# Designing a minibinder for the leucine-responsive regulatory protein

The target is the leucine-responsive regulatory protein, a bacterial transcription regulator. The site poses a mixed chemical problem. A target strand, Gln135 to Ile141, offers backbone hydrogen bonds. Beside it, a helix mixes greasy Ile117 and Leu124 with charged Asp118, Glu121 and Arg125. Leu129 and Met143 add further greasy surface. A binder has to pair with the strand, cover the greasy patches and respect the charges.

The starting minibinder lays its second strand, residues 64 to 70, along the target strand, while its first helix reaches toward Ile117 and Met143.

Target sequence: MPIKLSTIDRKILRLLQHNADLSAAEVAEHVELSQSPCWRRIHRLQEEGLIERKVALLNPKKLGLNVVVFVNVRLSGHGRRHLTEFEEAITGYPEVIECYTMAGDMDYLLKVVTHDIDSYERFLRDHLLQKPHVQEAHSNIAMSEVKRTTELLLD

Starting binder sequence: MSEAEKERRWVIDILKKAKEIAEKGKEGWEVTLTVRGPGASTPEEALKFLEKERDPIIIRRISISLNYRRKKR

Predicted structure:
Amino acid sequence: MPIKLSTIDRKILRLLQHNADLSAAEVAEHVELSQSPCWRRIHRLQEEGLIERKVALLNPKKLGLNVVVFVNVRLSGHGRRHLTEFEEAITGYPEVIECYTMAGDMDYLLKVVTHDIDSYERFLRDHLLQKPHVQEAHSNIAMSEVKRTTELLLD
Amino acid sequence: MSEAEKERRWVIDILKKAKEIAEKGKEGWEVTLTVRGPGASTPEEALKFLEKERDPIIIRRISISLNYRRKKR
Repeated sequence: MPIKLSTIDRKILRLLQHNADLSAAEVAEHVELSQSPCWRRIHRLQEEGLIERKVALLNPKKLGLNVVVFVNVRLSGHGRRHLTEFEEAITGYPEVIECYTMAGDMDYLLKVVTHDIDSYERFLRDHLLQKPHVQEAHSNIAMSEVKRTTELLLD
Repeated sequence: MSEAEKERRWVIDILKKAKEIAEKGKEGWEVTLTVRGPGASTPEEALKFLEKERDPIIIRRISISLNYRRKKR
């Protein structure tokens, strides 16, 4: 069973998903609590891990990060050592911002962000394709970002 | 230059550079470039299509995939 959230907890989380810079006083106004009980609820949600962390979302284009590639990777073997070595390597590549194990024909899906296609090719040449277990890498260049959100649906 | 024209030029640059990467190849690997889109099934056709097309929604329908498969011994 997923954690059951009170109506007030859900309101707090909705507000903070939109703007984590809201103070406890500002959140309290929206959820019709005084500041102290609101602060305690936010603190509890953080301690319980429902609020994992707060981070800034950066604008990739203004940083010159203009290429996003979704990469399907197949490994030549499925032994525990092959998988562990690949996953450890991936955590060390700053260009890779997401990595998922996949069901189906491919083993991993990566989200790779680079400045340009030449930088992406260097990432492949210098890192991903150097791994002896990598059999295939299929690079699908993202043509546009139609939607990107961190918000989770709360009932 | 408009945002739509910047995007169009970005797609052209990606296609040209991806084509160069695939033509150069990589020792020990099969490297292929796959392009699909409205009226385009090759990189050359897509570049020709982009000479005329200006609608960014249509241009975004161009799919570009750069594929590496390790050669067997």

The structures are modelled, and every effect on binding is a calculated estimate of interface quality, not a laboratory measurement. Each mutant is built on the best design so far and replaces it only if it is predicted to bind more tightly.

## 1. L66Y/N67H

Binder Leu66, mid-strand, pairs through its backbone with target Ser139. Its neighbor Asn67 hydrogen-bonds to target His138. Can two aromatic rings serve here?

Result: Computed binding goes down, and the best design so far stays. Tyr66 keeps backbone pairing and touches Ser139, but His67 only rests against His138 without the hydrogen bond. That lost bond may contribute, though the two mutations can't be separated.

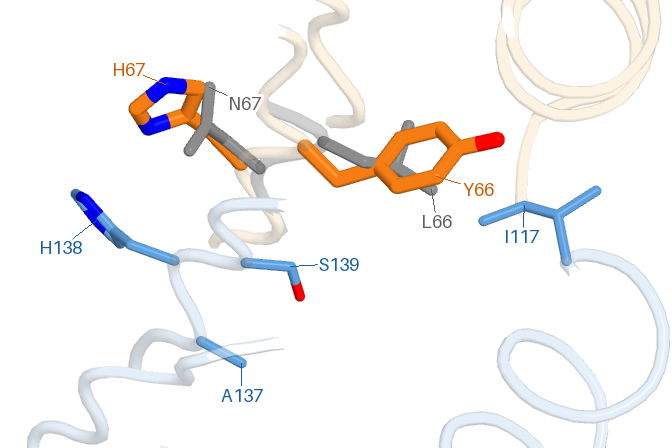
Mutations L66Y and N67H near target Ile117, Ala137, His138 and Ser139, with the old side chains gray, the new ones orange and the target's residues blue. The close-ups each come from a single predicted structure, whose polar contacts are dashed; the text follows the consensus of the predictions, so the two can differ.

## 2. W10S/L66K

Binder Trp10, on the first helix, hydrogen-bonds to the backbone of target Asn66 and covers Met143. Leu66 again pairs with Ser139. What happens with a small polar residue at 10 and a charged one at 66?

Result: The mutant is predicted to bind far more weakly and is dropped. The model finds no reliable binding arrangement, so there are no new contacts to interpret. Losing two large nonpolar side chains at once is a likely cause.

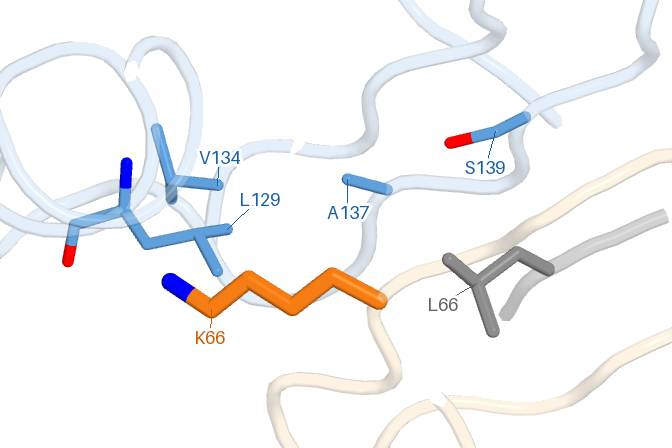
Mutation L66K, laid onto the earlier design's pose, near target Leu129, Val134, Ala137 and Ser139.

## 3. W10Y/L66Q

Here Trp10 becomes a smaller aromatic, and Leu66 becomes polar but uncharged. The old contacts are the same as before: Asn66 and Met143 for Trp10, Ser139 for Leu66. Is this gentler pair tolerated?

Result: No; computed binding drops sharply, and the mutant is not kept. Tyr10 still hydrogen-bonds to the Asn66 backbone but no longer covers Met143, and Gln66 keeps its backbone pairing. The smaller ring probably leaves Met143 less covered.

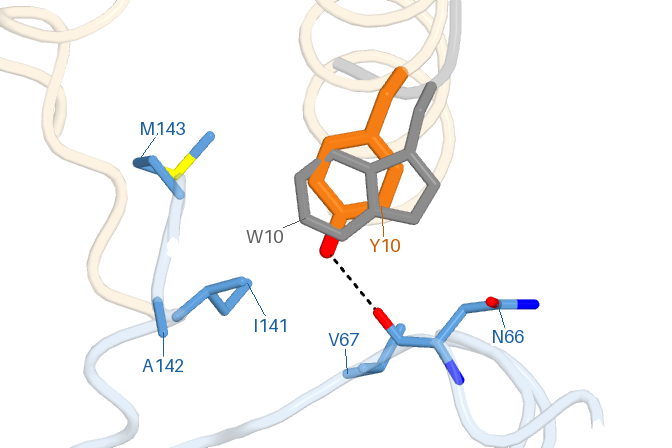
Mutation W10Y near target Asn66, Val67, Ile141, Ala142 and Met143.

## 4. I64V/Y68L

Binder Ile64 pairs with target Ile141 and packs against it and Met143. Tyr68, farther along the strand, covers target Leu124 and Leu129 and pairs with Ala137. Does trimming both side chains matter?

Result: Hardly; predicted binding is about level, so the best design so far remains. Val64 keeps every listed contact of Ile64. Leu68 keeps Leu129 and the Ala137 pairing but gives up Leu124. Both replacements stay nonpolar, which may be why little changes.

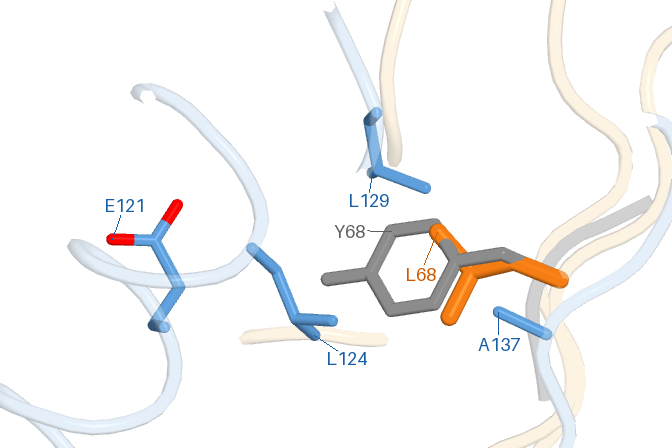
Mutation Y68L near target Glu121, Leu124, Leu129 and Ala137.

## 5. E3R/L66E

Binder Glu3, near the start of the first helix, has no steady target contact. Leu66 pairs with Ser139. Can position 66 carry a negative charge while position 3 turns positive?

Result: The mutant is expected to bind more weakly, and it is set aside. Arg3 still touches nothing steadily, which points toward position 66 without proving it. Glu66 retains the backbone pairing, so the likelier cost is placing a charge where a greasy side chain was.

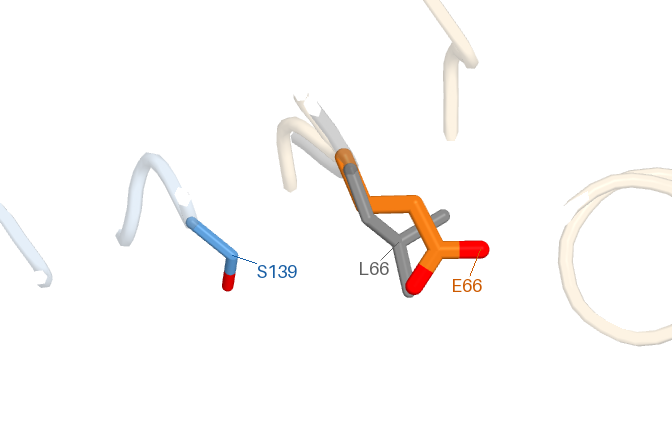
Mutation L66E near target Ser139.

## 6. W29H/R70L

Binder Trp29, on the first strand, covers target Leu129, Val134 and Gln135. Arg70, at the far end of the second strand, pairs with Gln135 and uses its side chain to hydrogen-bond to the backbone of Lys131 and Val134. Can a smaller ring and a greasy chain replace them?

Result: Computed binding goes down, and neither mutation is carried forward. His29 only grazes Leu129. Leu70 keeps its contacts with Gln135 but cannot make the side-chain hydrogen bonds. Either loss could matter.

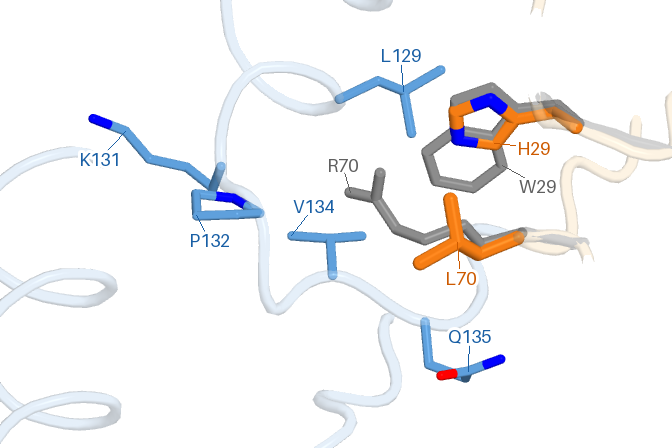
Mutations W29H and R70L near target Leu129, Lys131, Pro132, Val134 and Gln135.

## 7. K26Y/L66F

Binder Lys26, in a loop, lies against target Leu129, and Leu66 pairs with Ser139. What do two aromatics bring?

Result: Predicted binding is essentially unchanged, so the mutant does not replace the best design so far. Tyr26 reaches Arg125 as well as Leu129 and hydrogen-bonds to Gln130, while Phe66 touches Ile117. Elsewhere, binder Ser65 and Asn67 lose their hydrogen bonds to Asn140 and His138, which may offset the gains.

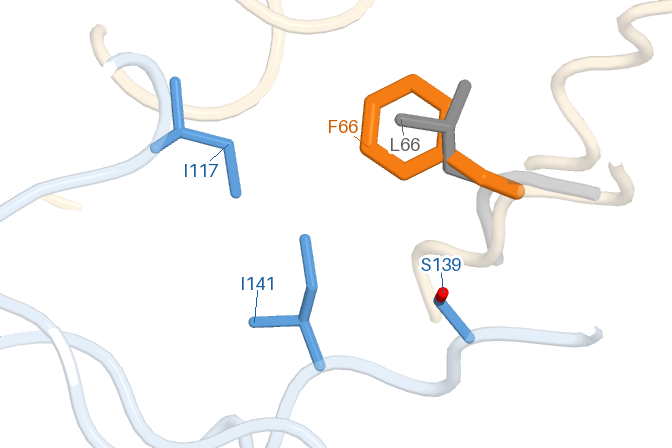
Mutation L66F near target Ile117, Ser139 and Ile141.

## 8. R60Q/R69H

Binder Arg60, on the third helix, lies against target Ser144. Arg69, on the second strand, forms a salt bridge with Glu136. Does removing both positive charges cost anything?

Result: Little, by this estimate: computed binding holds steady, and the best design so far stands. Gln60 still touches Ser144. His69 gives up the salt bridge but touches both Glu136 and His138, which may compensate.

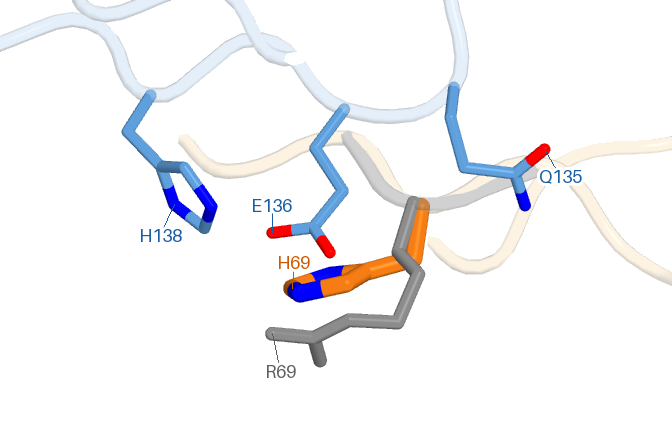
Mutation R69H near target Gln135, Glu136 and His138.

## 9. R36K/N67R

Binder Arg36, on the first strand, makes no steady contact. Asn67 hydrogen-bonds to target His138. Would a longer, positive side chain at 67 find more to hold?

Result: It finds more, yet predicted binding stays about the same, and the mutant is not adopted. Arg67 keeps the His138 hydrogen bond and adds a salt bridge with Glu136, while Lys36 remains out of contact. Arg69 already pairs with Glu136, so the new charge may be largely redundant.

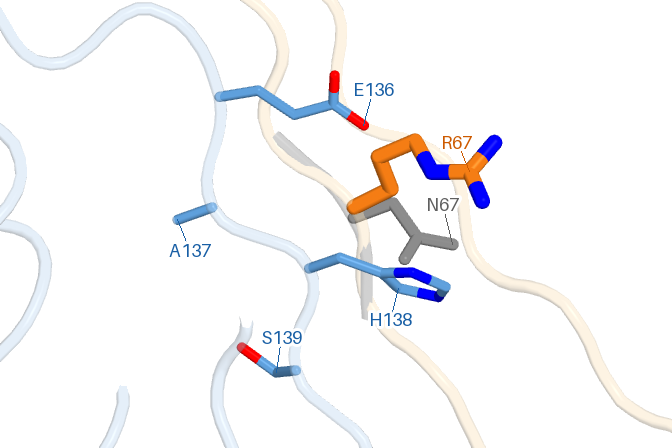
Mutation N67R near target Glu136, Ala137, His138 and Ser139.

## 10. K17Y/R70M

Binder Lys17, on the first helix, touches target Ile117 and forms a salt bridge with Asp118. Arg70 holds the Lys131 and Val134 backbone. Can uncharged side chains do these jobs?

Result: The mutant is predicted to bind more weakly and is discarded. Tyr17 still touches Ile117 but loses the salt bridge. Met70 still pairs with Gln135 but loses the side-chain hydrogen bonds. Lost polar contacts are a reasonable explanation, with no way to divide the blame.

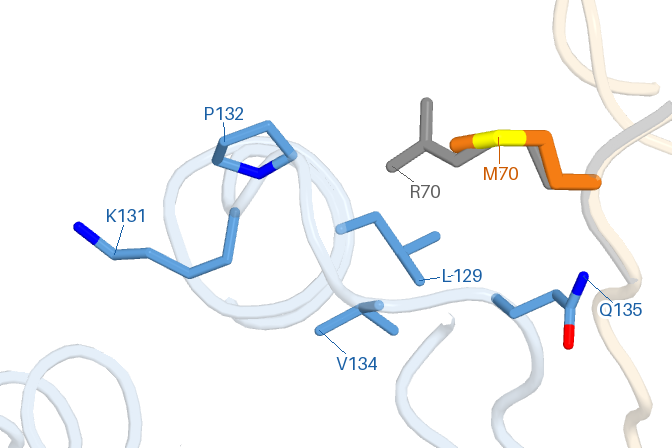
Mutation R70M near target Leu129, Lys131, Pro132, Val134 and Gln135.

## 11. K26F/Y68V

Lys26 touches only target Leu129. Tyr68 covers Leu124 and Leu129 and pairs with Ala137. What if the loop takes the aromatic ring and the strand takes a small greasy residue?

Result: Computed binding goes up, and both mutations are carried forward. Phe26 spans Glu121, Leu124, Arg125 and Leu129, while Val68 touches Leu129 and Ala137. The ring at 26 probably takes over the Leu124 cover that Tyr68 gave, but the gain belongs to the pair.

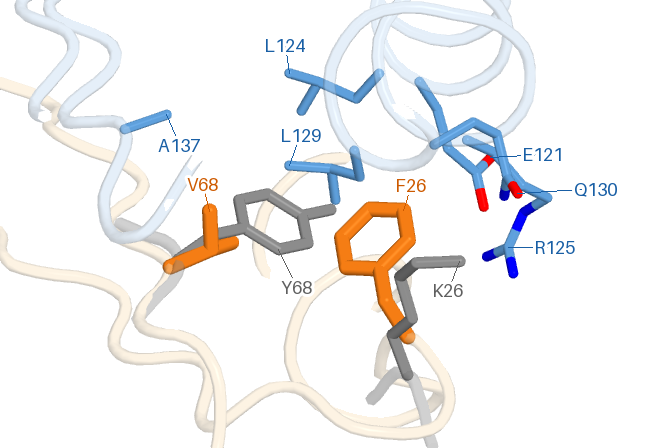
Mutations K26F and Y68V near target Glu121, Leu124, Arg125, Leu129, Gln130 and Ala137.

## 12. E7F/A18L

On the first helix, binder Glu7 only grazes target Met143, and Ala18 has no steady contact. Do larger nonpolar side chains find a use there?

Result: They appear to: the mutant is predicted to bind more tightly and becomes the best design so far. Phe7 covers Met143, and Leu18 reaches Ile117 and Ile141. Added greasy contact is the likely reason, shared between the two.

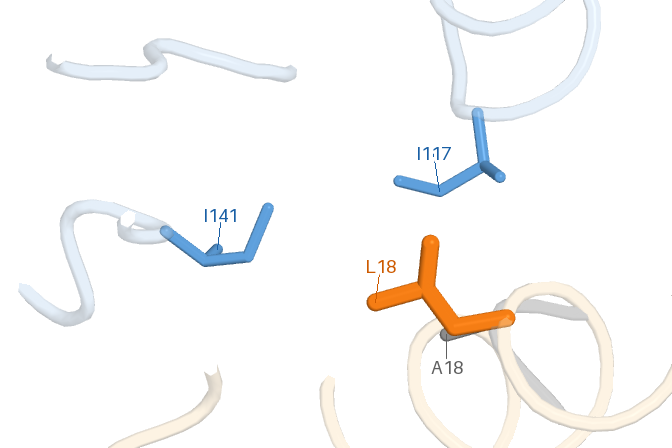
Mutation A18L near target Ile117 and Ile141.

## 13. L18Q/R60H

Leu18 now touches target Ile117 and Ile141, and Arg60 grazes Met143, Ser144 and Val146. Would a polar chain at 18 and a ring at 60 do as well?

Result: Computed binding falls, and the mutant is rejected. Gln18 keeps Ile117 but loses Ile141, though His60 settles against Met143 and Ser144. A polar side chain probably suits the two isoleucines less well.

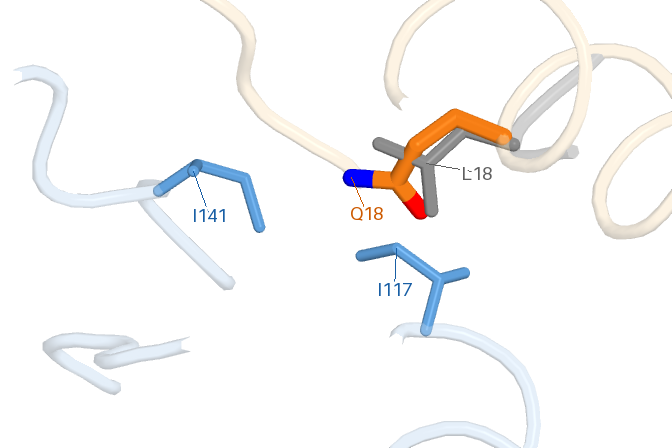
Mutation L18Q near target Ile117 and Ile141.

## 14. I62F/L66H

Binder Ile62, in a loop, grazes target Met143. Leu66 still pairs with Ser139. Does either position welcome a ring?

Result: The pair is predicted to bind more weakly, so neither mutation is kept. Phe62 still only grazes Met143, and His66 keeps its pairing. Asn67 loses its hydrogen bond to His138, but the contacts alone don't settle the cause.

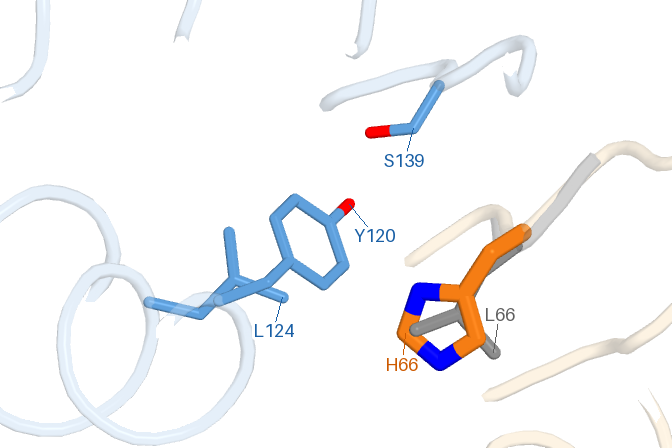
Mutation L66H near target Tyr120, Leu124 and Ser139.

## 15. F26P/I64L

Phe26 covers target Glu121, Leu124, Arg125 and Leu129. Ile64 pairs with Ile141 and packs against Met143. Can the loop manage with proline, and the strand with leucine?

Result: Predicted binding declines, and the best design so far holds. Pro26 only grazes Leu129, whereas Leu64 keeps all the listed contacts of Ile64. The lost aromatic cover is the more plausible cause.

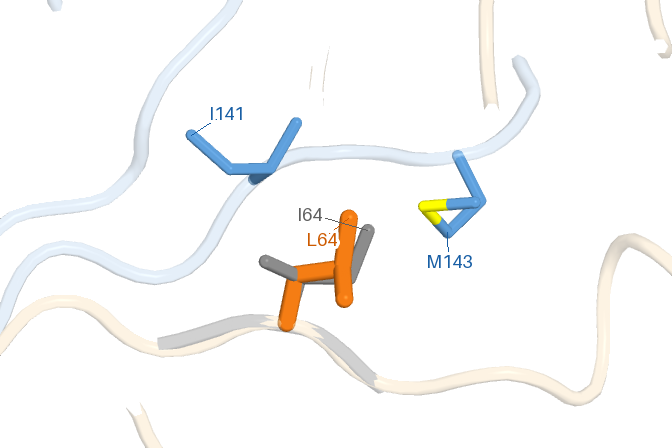
Mutation I64L near target Ile141 and Met143.

## 16. I62M/L66R

Ile62 grazes target Met143, and Leu66 pairs with Ser139. Could arginine at 66 exploit the acidic Glu121 nearby?

Result: It does form that salt bridge, yet the mutant is expected to bind more weakly and is dropped. Met62 changes little. Phe26 loses contact with Glu121 and Leu124, so the new charge may come at the expense of aromatic cover.

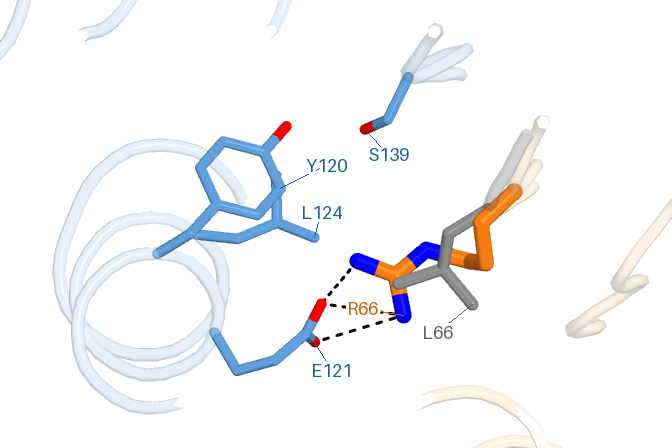
Mutation L66R near target Tyr120, Glu121, Leu124 and Ser139.

## 17. L18A/V68Y

This mutant restores the starting residues at two positions. Leu18 touches target Ile117 and Ile141; Val68 touches Leu129 and Ala137. Are they still needed now that Phe7 and Phe26 are in place?

Result: Together, it seems so: computed binding goes down, and the reversal is refused. Ala18 touches nothing steadily. Tyr68 regains Leu124, but Phe26 loses it along with Glu121, suggesting that the two rings compete for the same surface.

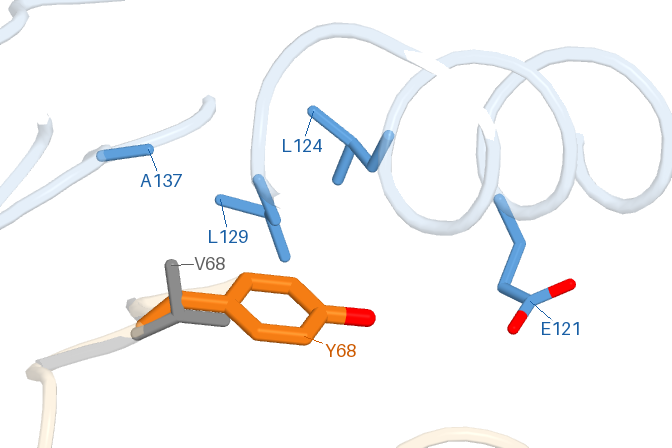
Mutation V68Y near target Glu121, Leu124, Leu129 and Ala137.

## 18. I64W/L66F

Ile64 pairs with target Ile141 and packs against it and Met143; Leu66 pairs with Ser139. Is there room for two large aromatics on this strand?

Result: The mutant is predicted to bind more weakly and goes no further. Trp64 still covers Ile141 and Met143 but loses the backbone pairing. Phe66 gains Leu124 and Ser139. Tryptophan's bulk may disturb the strand pairing.

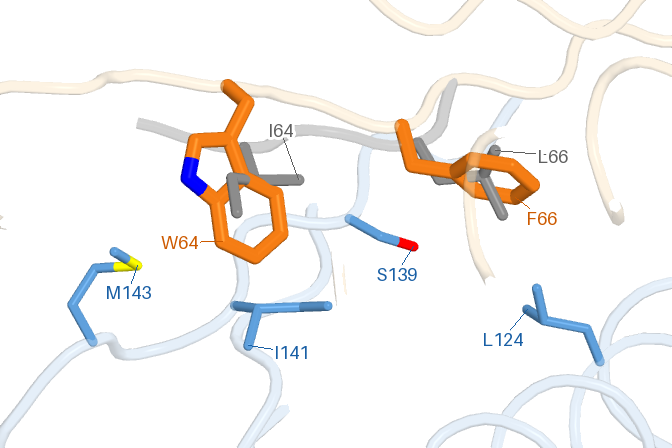
Mutations I64W and L66F near target Leu124, Ser139, Ile141 and Met143.

## 19. V11D/S65G

Binder Val11, on the first helix, covers target Met143. Ser65, on the second strand, hydrogen-bonds to Asn140. What if one gains a charge and the other loses its side chain?

Result: Computed binding falls steeply, and the best design so far survives. Asp11 still lies against Met143, a poor match of charge with a nonpolar side chain. Gly65 only grazes Ser139 and Asn140. Either change could contribute.

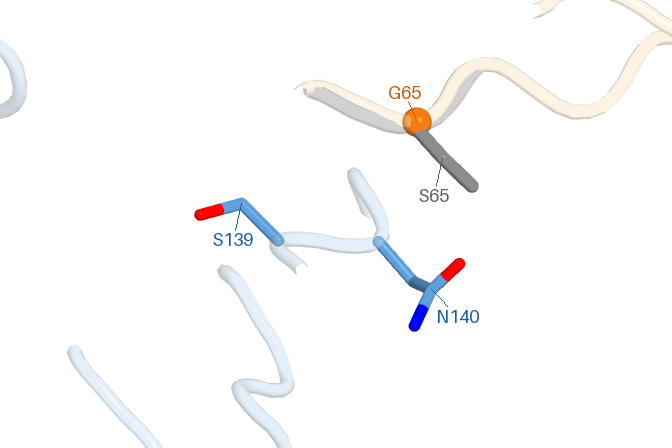
Mutation S65G near target Ser139 and Asn140.

## The final design

The overall best is the mutant from trial 12, carrying E7F/A18L/K26F/Y68V. It is predicted to bind far more tightly than the starting design.

Final binder sequence: MSEAEKFRRWVIDILKKLKEIAEKGFEGWEVTLTVRGPGASTPEEALKFLEKERDPIIIRRISISLNVRRKKR

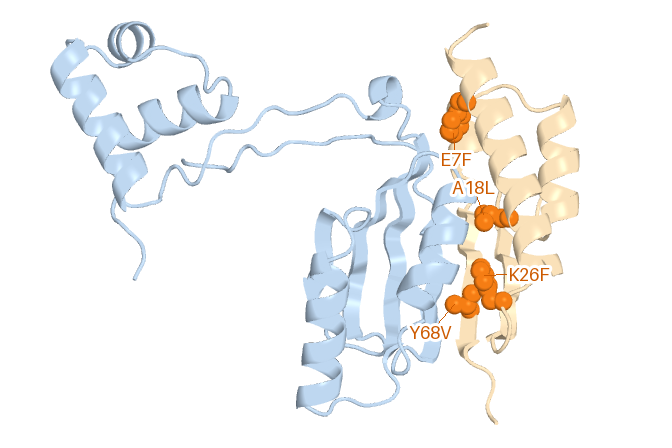
The whole final complex, with the target pale blue, the binder pale orange and the side chains that differ from the start shown as orange spheres.

## What this target wants from a binder

The predictions favor a second strand that pairs with target residues 135 to 141. At 64, a mid-sized nonpolar residue suits Ile141 and Met143; valine holds level, while tryptophan loses the pairing in a weaker double mutant. Position 66 favors leucine. Every polar or charged replacement comes with weaker predicted binding, always alongside another mutation, and phenylalanine is level once and worse once.

On the first helix, nonpolar side chains at 7, 11 and 18 suit Met143, Ile117 and Ile141. Trp10 looks important, since both mutants that replace it fall sharply, though each also changes Leu66. In the loop, an aromatic at 26 covers Leu124 and Leu129, and it pairs well with a small valine at 68.

Polar contacts matter at the edges. Lys17 faces Asp118, and Arg70 holds the backbone of Lys131 and Val134; mutants lacking these contacts do worse, though never through one change alone. Positions 67 and 69 look more forgiving: Arg67 and His69 each appear in a mutant that holds level.

What to avoid, on these predictions, is charge against Met143, polar groups facing the isoleucines, proline at 26, and a new salt bridge bought at the cost of greasy cover.